The target is a tetratricopeptide repeat domain protein from Deinococcus.

Target sequence: MTPLFVLTSLVRLRAEWGKTPGVPVPVMLRSKIFAFLGQLAKATEAVEQVHAFAVQARDARTSADRRAALDALERAALALGGTP

Starting binder: SEETEEEKEEKKELLEFLKEQMKEIFAKNPELKRVFEKFGIDEFLKAKTEEEFQKVIKKMLSDPEIREVAAENPKGFAKILFILAVQFSISKDS

Modelled complex:
Amino acid sequence: MTPLFVLTSLVRLRAEWGKTPGVPVPVMLRSKIFAFLGQLAKATEAVEQVHAFAVQARDARTSADRRAALDALERAALALGGTP
Amino acid sequence: SEETEEEKEEKKELLEFLKEQMKEIFAKNPELKRVFEKFGIDEFLKAKTEEEFQKVIKKMLSDPEIREVAAENPKGFAKILFILAVQFSISKDS
Repeated sequence: MTPLFVLTSLVRLRAEWGKTPGVPVPVMLRSKIFAFLGQLAKATEAVEQVHAFAVQARDARTSADRRAALDALERAALALGGTP
Repeated sequence: SEETEEEKEEKKELLEFLKEQMKEIFAKNPELKRVFEKFGIDEFLKAKTEEEFQKVIKKMLSDPEIREVAAENPKGFAKILFILAVQFSISKDS
């Protein structure tokens, strides 16, 4: 099991954890885990947009469409650093 | 703000794994390696705040050569950025 798979599994566990009552979670670790999972989810969403716009740039038929896709890619990539 | 020794070790192992994943992608994608090394993986690793990380991204994506590589290899480019973003999330000041 790779650490990247572990990170993805942690996002899924967060979603399933809310459905599994009775499992104790240490209070200190709970807040750190949720903050990290929140950042991972934001990074995942932003990178999916980066990939989509990169594909759009690859498939663009005009220079204007390619430039517009790459400009959109830049905006999506800026979300990786957090919310403005 | 205080980390346990177990948290520090897990963090270190994850950072090393991500570094290895990036090396594997670069080995298979020499143009990707060239542009990210030219611009500076080091600049991403030095960023400790969200503002610093955003400045590095903006500076990188103003470079036409890097933009062209993103269009030529969307999946590889996206994977490298994801790895860098996760490394940042692990390492940033809170």

All structures and outcomes below are computed predictions from a model, not measured results.

What happens when the binder changes K to N at position 58 and A to W at position 85? K58 grazes the target's E74 and L78, and A85 rests against its L80.

Result: The modelled interface deteriorates sharply, with no reliable pose. Tryptophan may be too bulky for alanine's space, though the changes are not separated. The starting design remains the parent, the best so far.

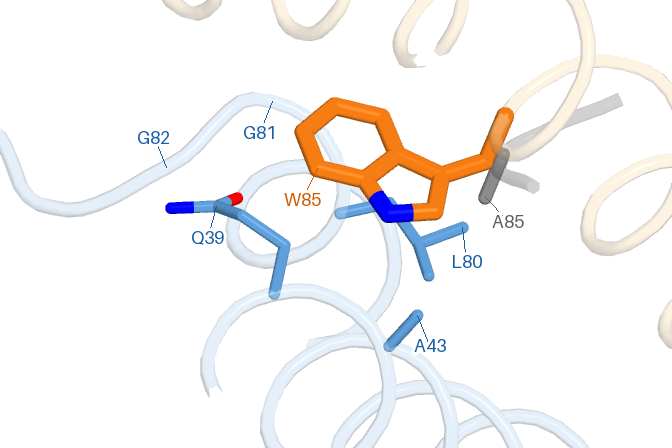
A to W at position 85 near target Q39, L80 and G81, with the old side chain gray, the new one orange and target residues blue. Here and below, any dashes link polar atoms that lie close in one sampled model; the text goes by what most predictions agree on, which may be fewer bonds.

What does E to R at position 3 do? This binder loop residue only brushes the target's K32.

Result: The candidate underperforms badly in silico. R3 finds no lasting partner, the pose moves, and binder F17 leaves target L4. A positive charge near K32 may be unwelcome.

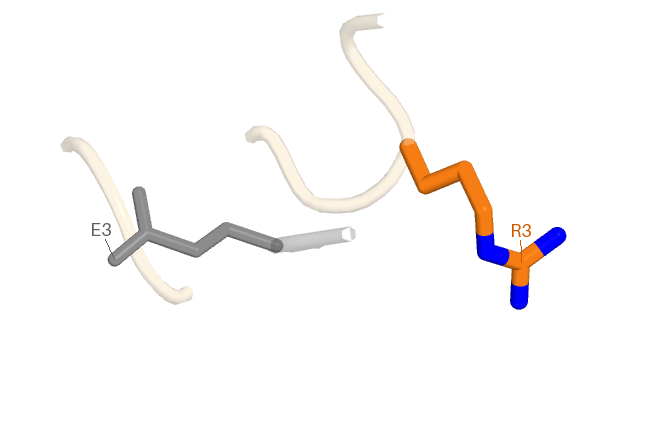
E to R at position 3, with no target residue close enough to draw.

How does I to L at position 83 fare? I83, in the binder's sixth helix, has no consistent target contact.

Result: This change is predicted to improve binding and enters the parent. L83 has no consistent contact either, and the shifted pose parts binder F17 from target L4 and binder I90 from target F36. The contacts do not explain the gain.

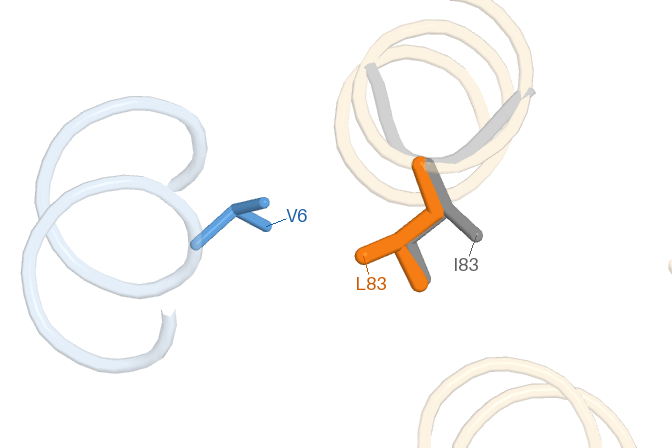
I to L at position 83, near target V6.

What follows from F to T at position 88? The ring of F88, also in the sixth helix, lies against the target's G81.

Result: By the model, the candidate is far less likely to bind and has no dependable pose. Glycine leaves backbone exposed, which a broad ring probably covers better than a small, polar threonine.

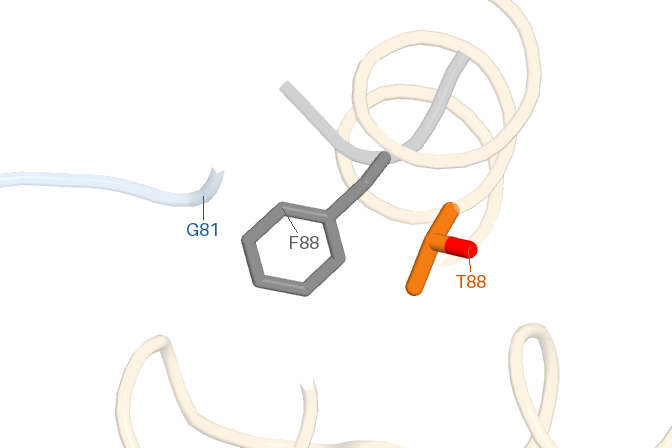
F to T at position 88, beside target G81.

What about I to E at position 57? From the binder's fourth helix, I57 presses on the target's A77 and L78.

Result: The candidate is greatly inferior by the score, and the model cannot place it with confidence. Burying a charge against these nonpolar residues is probably costly.

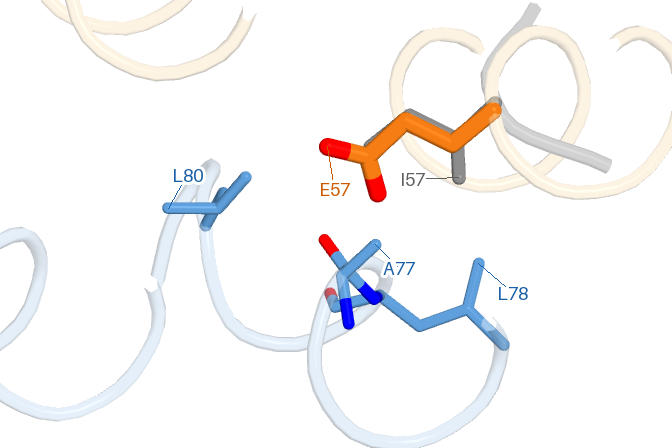
I to E at position 57, beside target A77, L78 and L80.

How do E to F at position 6 and K to E at position 75 act together? E6, in the first helix, touches the target's V27, while K75 skims its H51.

Result: The modelled interface improves, and both changes join the parent. F6 meets target W17 and L29, while E75 still only skims H51. As the pose shifts, binder E7 forms a salt bridge with target K32 and binder I90 regains target F36. Aromatic packing may help, but neither change is tested alone.

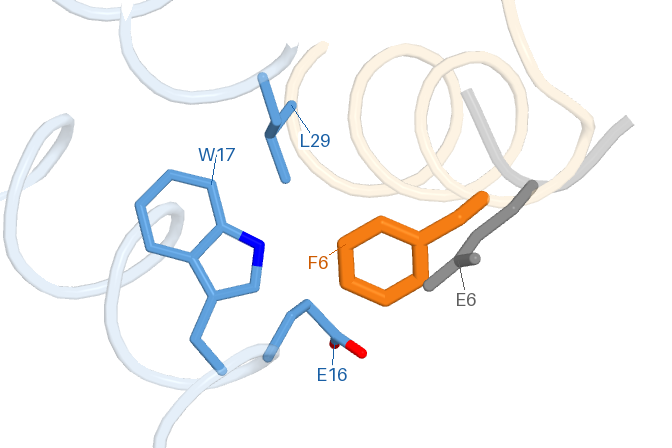
E to F at position 6, near target E16, W17 and L29.

What comes of R to K at position 67 with L to I at position 81? The binder's R67 lies on target L70 and forms salt bridges with D71 and E74. Binder L81 contacts target L80.

Result: The pair is predicted to impair binding severely. K67 keeps L70 and E74 but loses the bridge to D71. I81 still meets L80, yet in the shifted pose binder A85 loses that residue and binder F82 loses target A43. Lysine's smaller charged group or isoleucine's branching could be responsible.

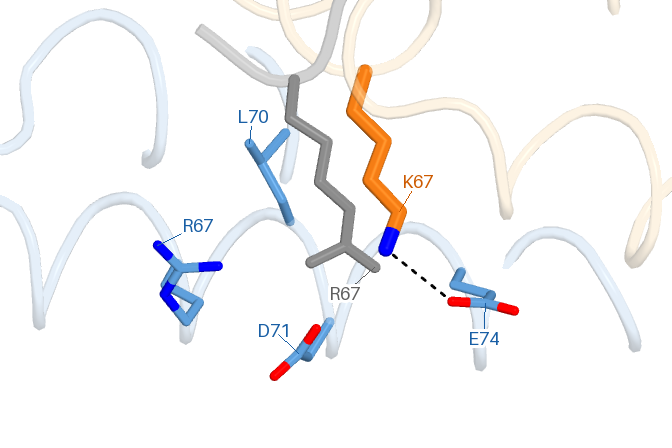
R to K at binder position 67, near target L70, D71 and E74.

What if the binder takes R to H at position 67 and A to L at position 71? Both lie in the fifth helix, where R67 pairs with target D71 and E74, and A71 sits against target A57.

Result: By the score, this candidate falls far below the parent. H67 touches L70 without any salt bridge, while L71 spreads to target R58 and R66. Binder K79 gains target P3, and binder S89 loses target Q39. Lost charge pairing is a plausible cause, as is crowding by leucine.

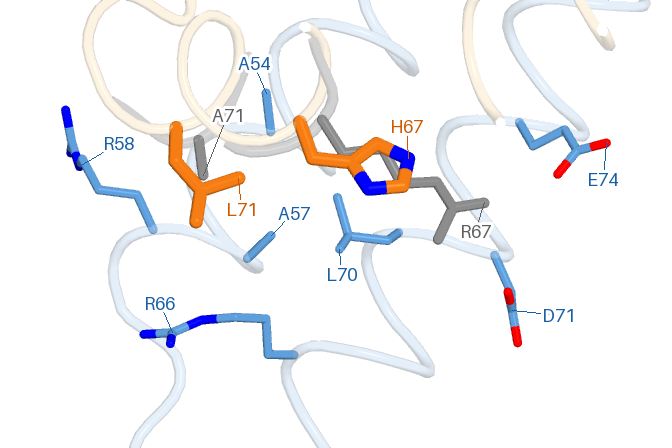
A to L at position 71 and R to H at position 67, near target A57, R58, L70, D71 and E74.

What is the effect of E to K at position 2 and S to G at position 89? E2, in a loop, has no regular partner, and S89 leans on the target's Q39.

Result: The candidate underperforms in silico. K2 has no partner either, and G89 scarcely reaches Q39. Binder F6 loses target L29, and binder E7 its bridge to target K32. Glycine may weaken both helix and packing, though the charge reversal could also matter.

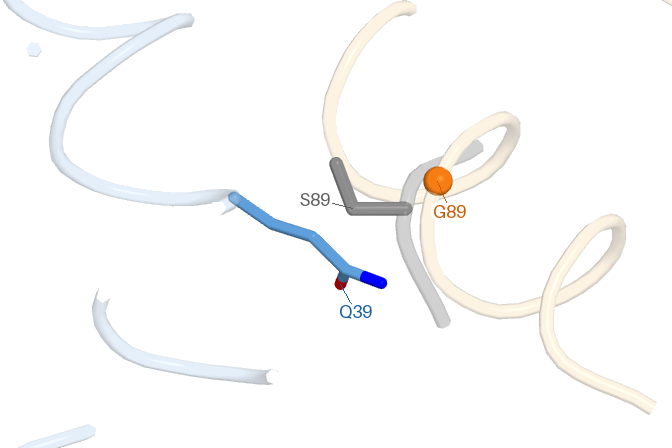
S to G at position 89, beside target Q39.

Does K to R at position 58 matter? In the parent, K58 makes only glancing contact with target E74 and L78.

Result: Predicted binding is about the same, so the parent stays. R58 settles against L78, but this contact apparently adds little.

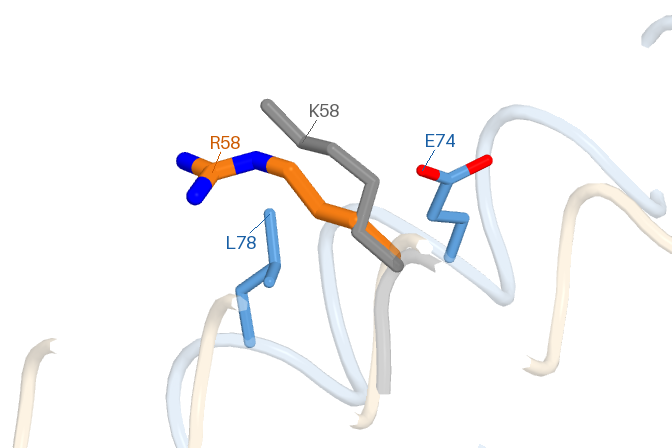
K to R at position 58, near target E74 and L78.

How does the binder respond to A to L at position 71 with V to A at position 86? A71 meets target A57, and V86 meets target F36 and L40.

Result: The model finds it much less likely to bind. L71 also reaches target R58, while A86 hardly touches L40. The binder's unchanged R67 loses target L70, D71 and E74. Leucine may push it away, but the thinner packing at position 86 is also suspect.

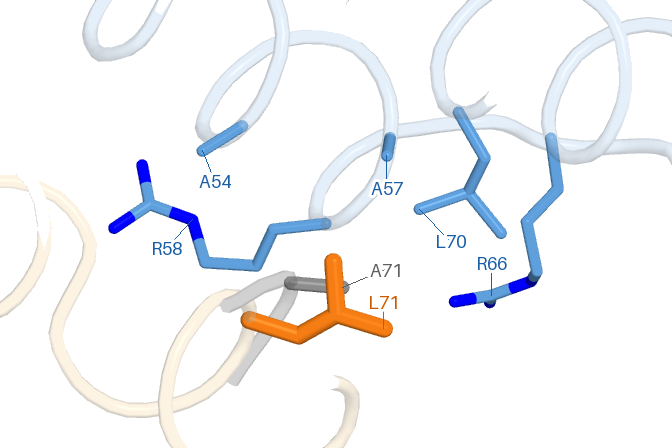
A to L at position 71, near target A57, R58, R66 and L70.

Where does Q to N at position 54 lead? Q54 lies against the target's L78 and hydrogen-bonds to its backbone.

Result: The candidate is level with the parent in silico and is not kept. The shorter N54 retains the packing without the hydrogen bond, and binder F6 loses target L29. Neither lost contact seems essential.

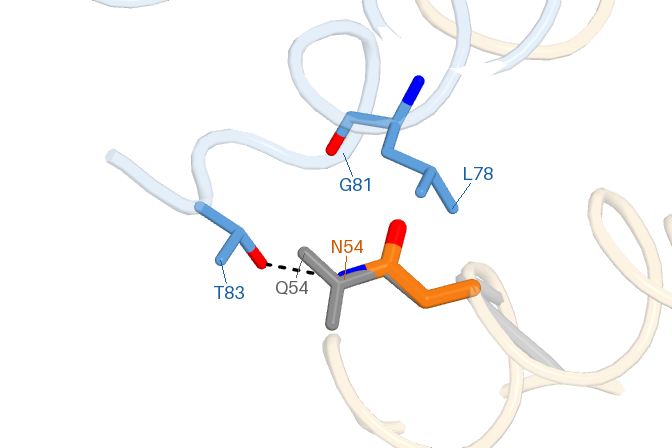
Q to N at position 54, near target L78, G81 and T83.

What do E to V at position 10 and K to Q at position 79 bring? E10 rests on target W17, and K79 has no persistent contact.

Result: The score hardly moves, and the parent stands. Neither new residue holds on to the target, while binder E75 gains packing and a hydrogen bond with target H51. These shifts may offset each other.

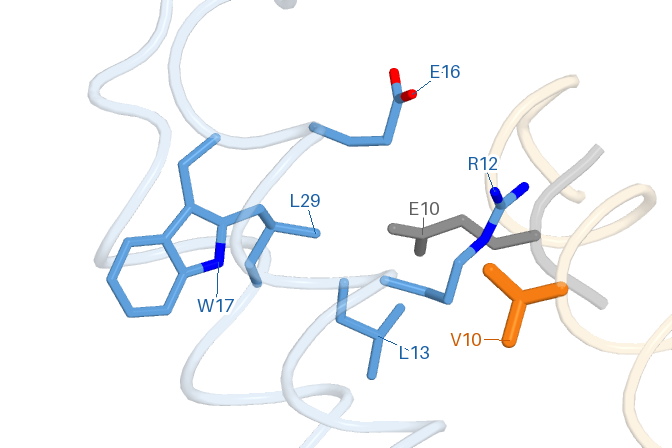
E to V at position 10, near target L13, W17 and L29.

What happens with E to I at position 13? This first-helix glutamate has no stable contact with the target.

Result: Predicted binding is essentially unchanged, and the change is dropped. I13 reaches target W17, binder E10 gains target P26 and V27, and binder F82 gains target M1. However, binder F6 and I90 lose target L29 and F36, respectively, perhaps cancelling any benefit.

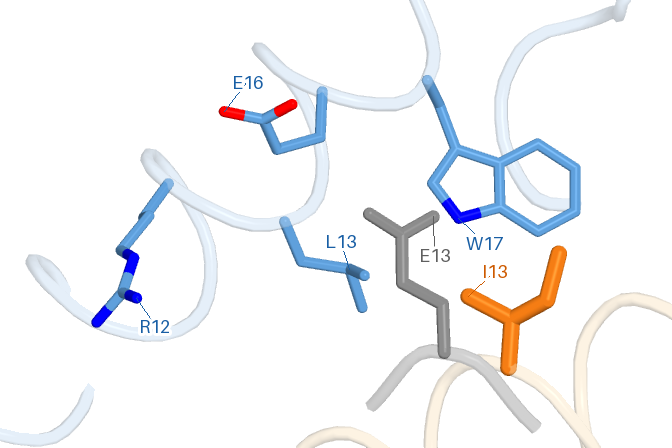
E to I at position 13, near target R12, L13, E16 and W17.

How does S to I at position 89 compare with the parent? S89, late in the sixth helix, touches target Q39.

Result: The candidate outperforms the parent in silico and replaces it. I89 keeps Q39 and adds target F36 and G81. Binder E50 also gains target T83, and binder F77 gains target L73. The larger nonpolar side chain probably fills space that serine leaves open.

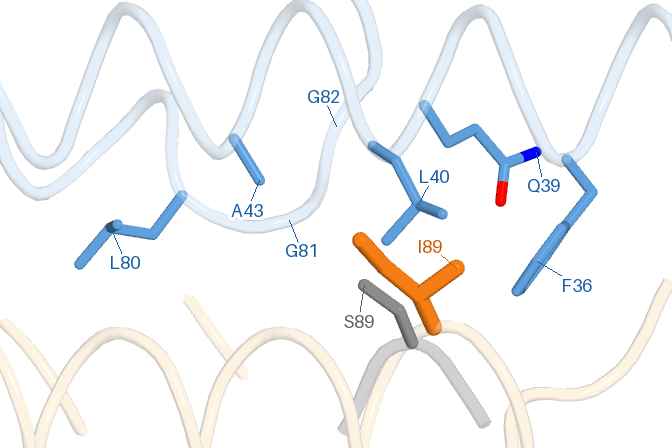
S to I at position 89, among target F36, Q39, L40 and G81.

What of L to F at position 14 combined with I to E at position 57? L14 nestles against target L13 and W17, and I57 against target A77 and L78.

Result: The modelled interface deteriorates greatly, leaving no trustworthy pose. Glutamate at position 57 did the same alone, so little can be inferred about F14.

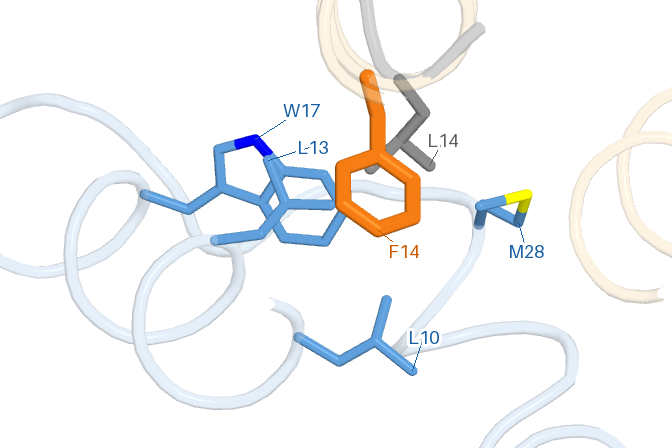
L to F at position 14, near target L10, L13, W17 and M28.

What do E to S at position 50 and K to T at position 58 do? E50 touches and hydrogen-bonds to target T83, and K58 now rests on target L78.

Result: The candidate is comparable by the score and is not adopted. S50 bonds to the backbone of target G81, and T58 only grazes target E74 and L78. The pose shifts, with binder Q54 and K92 gaining contacts as binder L14 and F77 lose some. Both changed positions seem tolerant.

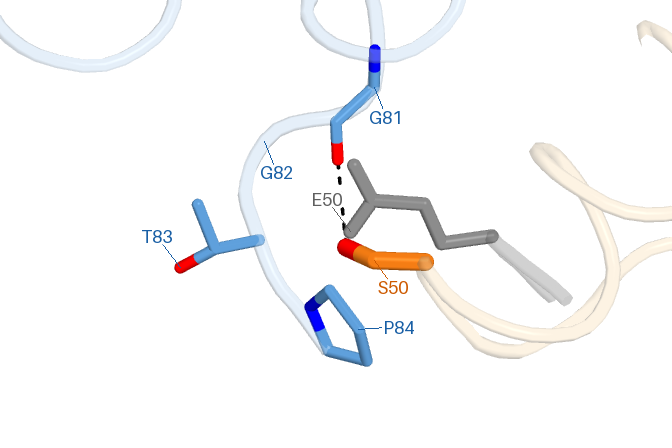
E to S at position 50, near target G81, G82, T83 and P84.

The best design carries I to L at position 83, E to F at position 6, K to E at position 75 and S to I at position 89. It is far superior to the start by the score, with a confidently predicted interface, although F6 no longer shows a steady contact.

Final binder: SEETEFEKEEKKELLEFLKEQMKEIFAKNPELKRVFEKFGIDEFLKAKTEEEFQKVIKKMLSDPEIREVAAENPEGFAKILFLLAVQFIISKDS

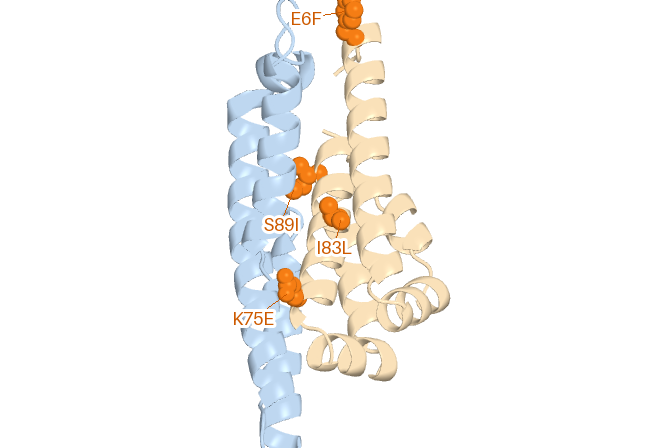
The final complex, with the target pale blue, the binder pale orange and changed side chains as orange spheres.

The predictions favor nonpolar packing from the binder's fourth and sixth helices: I57 against target A77 and L78, an aromatic F88 over target G81, and I89 reaching target F36 and Q39. Binder F82 and V86 cover the patch around target L10, L40 and A43, while binder L81 and A85 meet target L80. Leucine is favored at binder position 83, for unclear reasons.

From paired changes, and so less certainly, the predictions favor keeping arginine at binder position 67 for target D71 and E74, alanine at 71 and 85, and valine at 86. Binder positions 50, 54 and 58 accept some other polar residues. The clearest things to avoid are glutamate at 57, threonine at 88 and arginine at 3.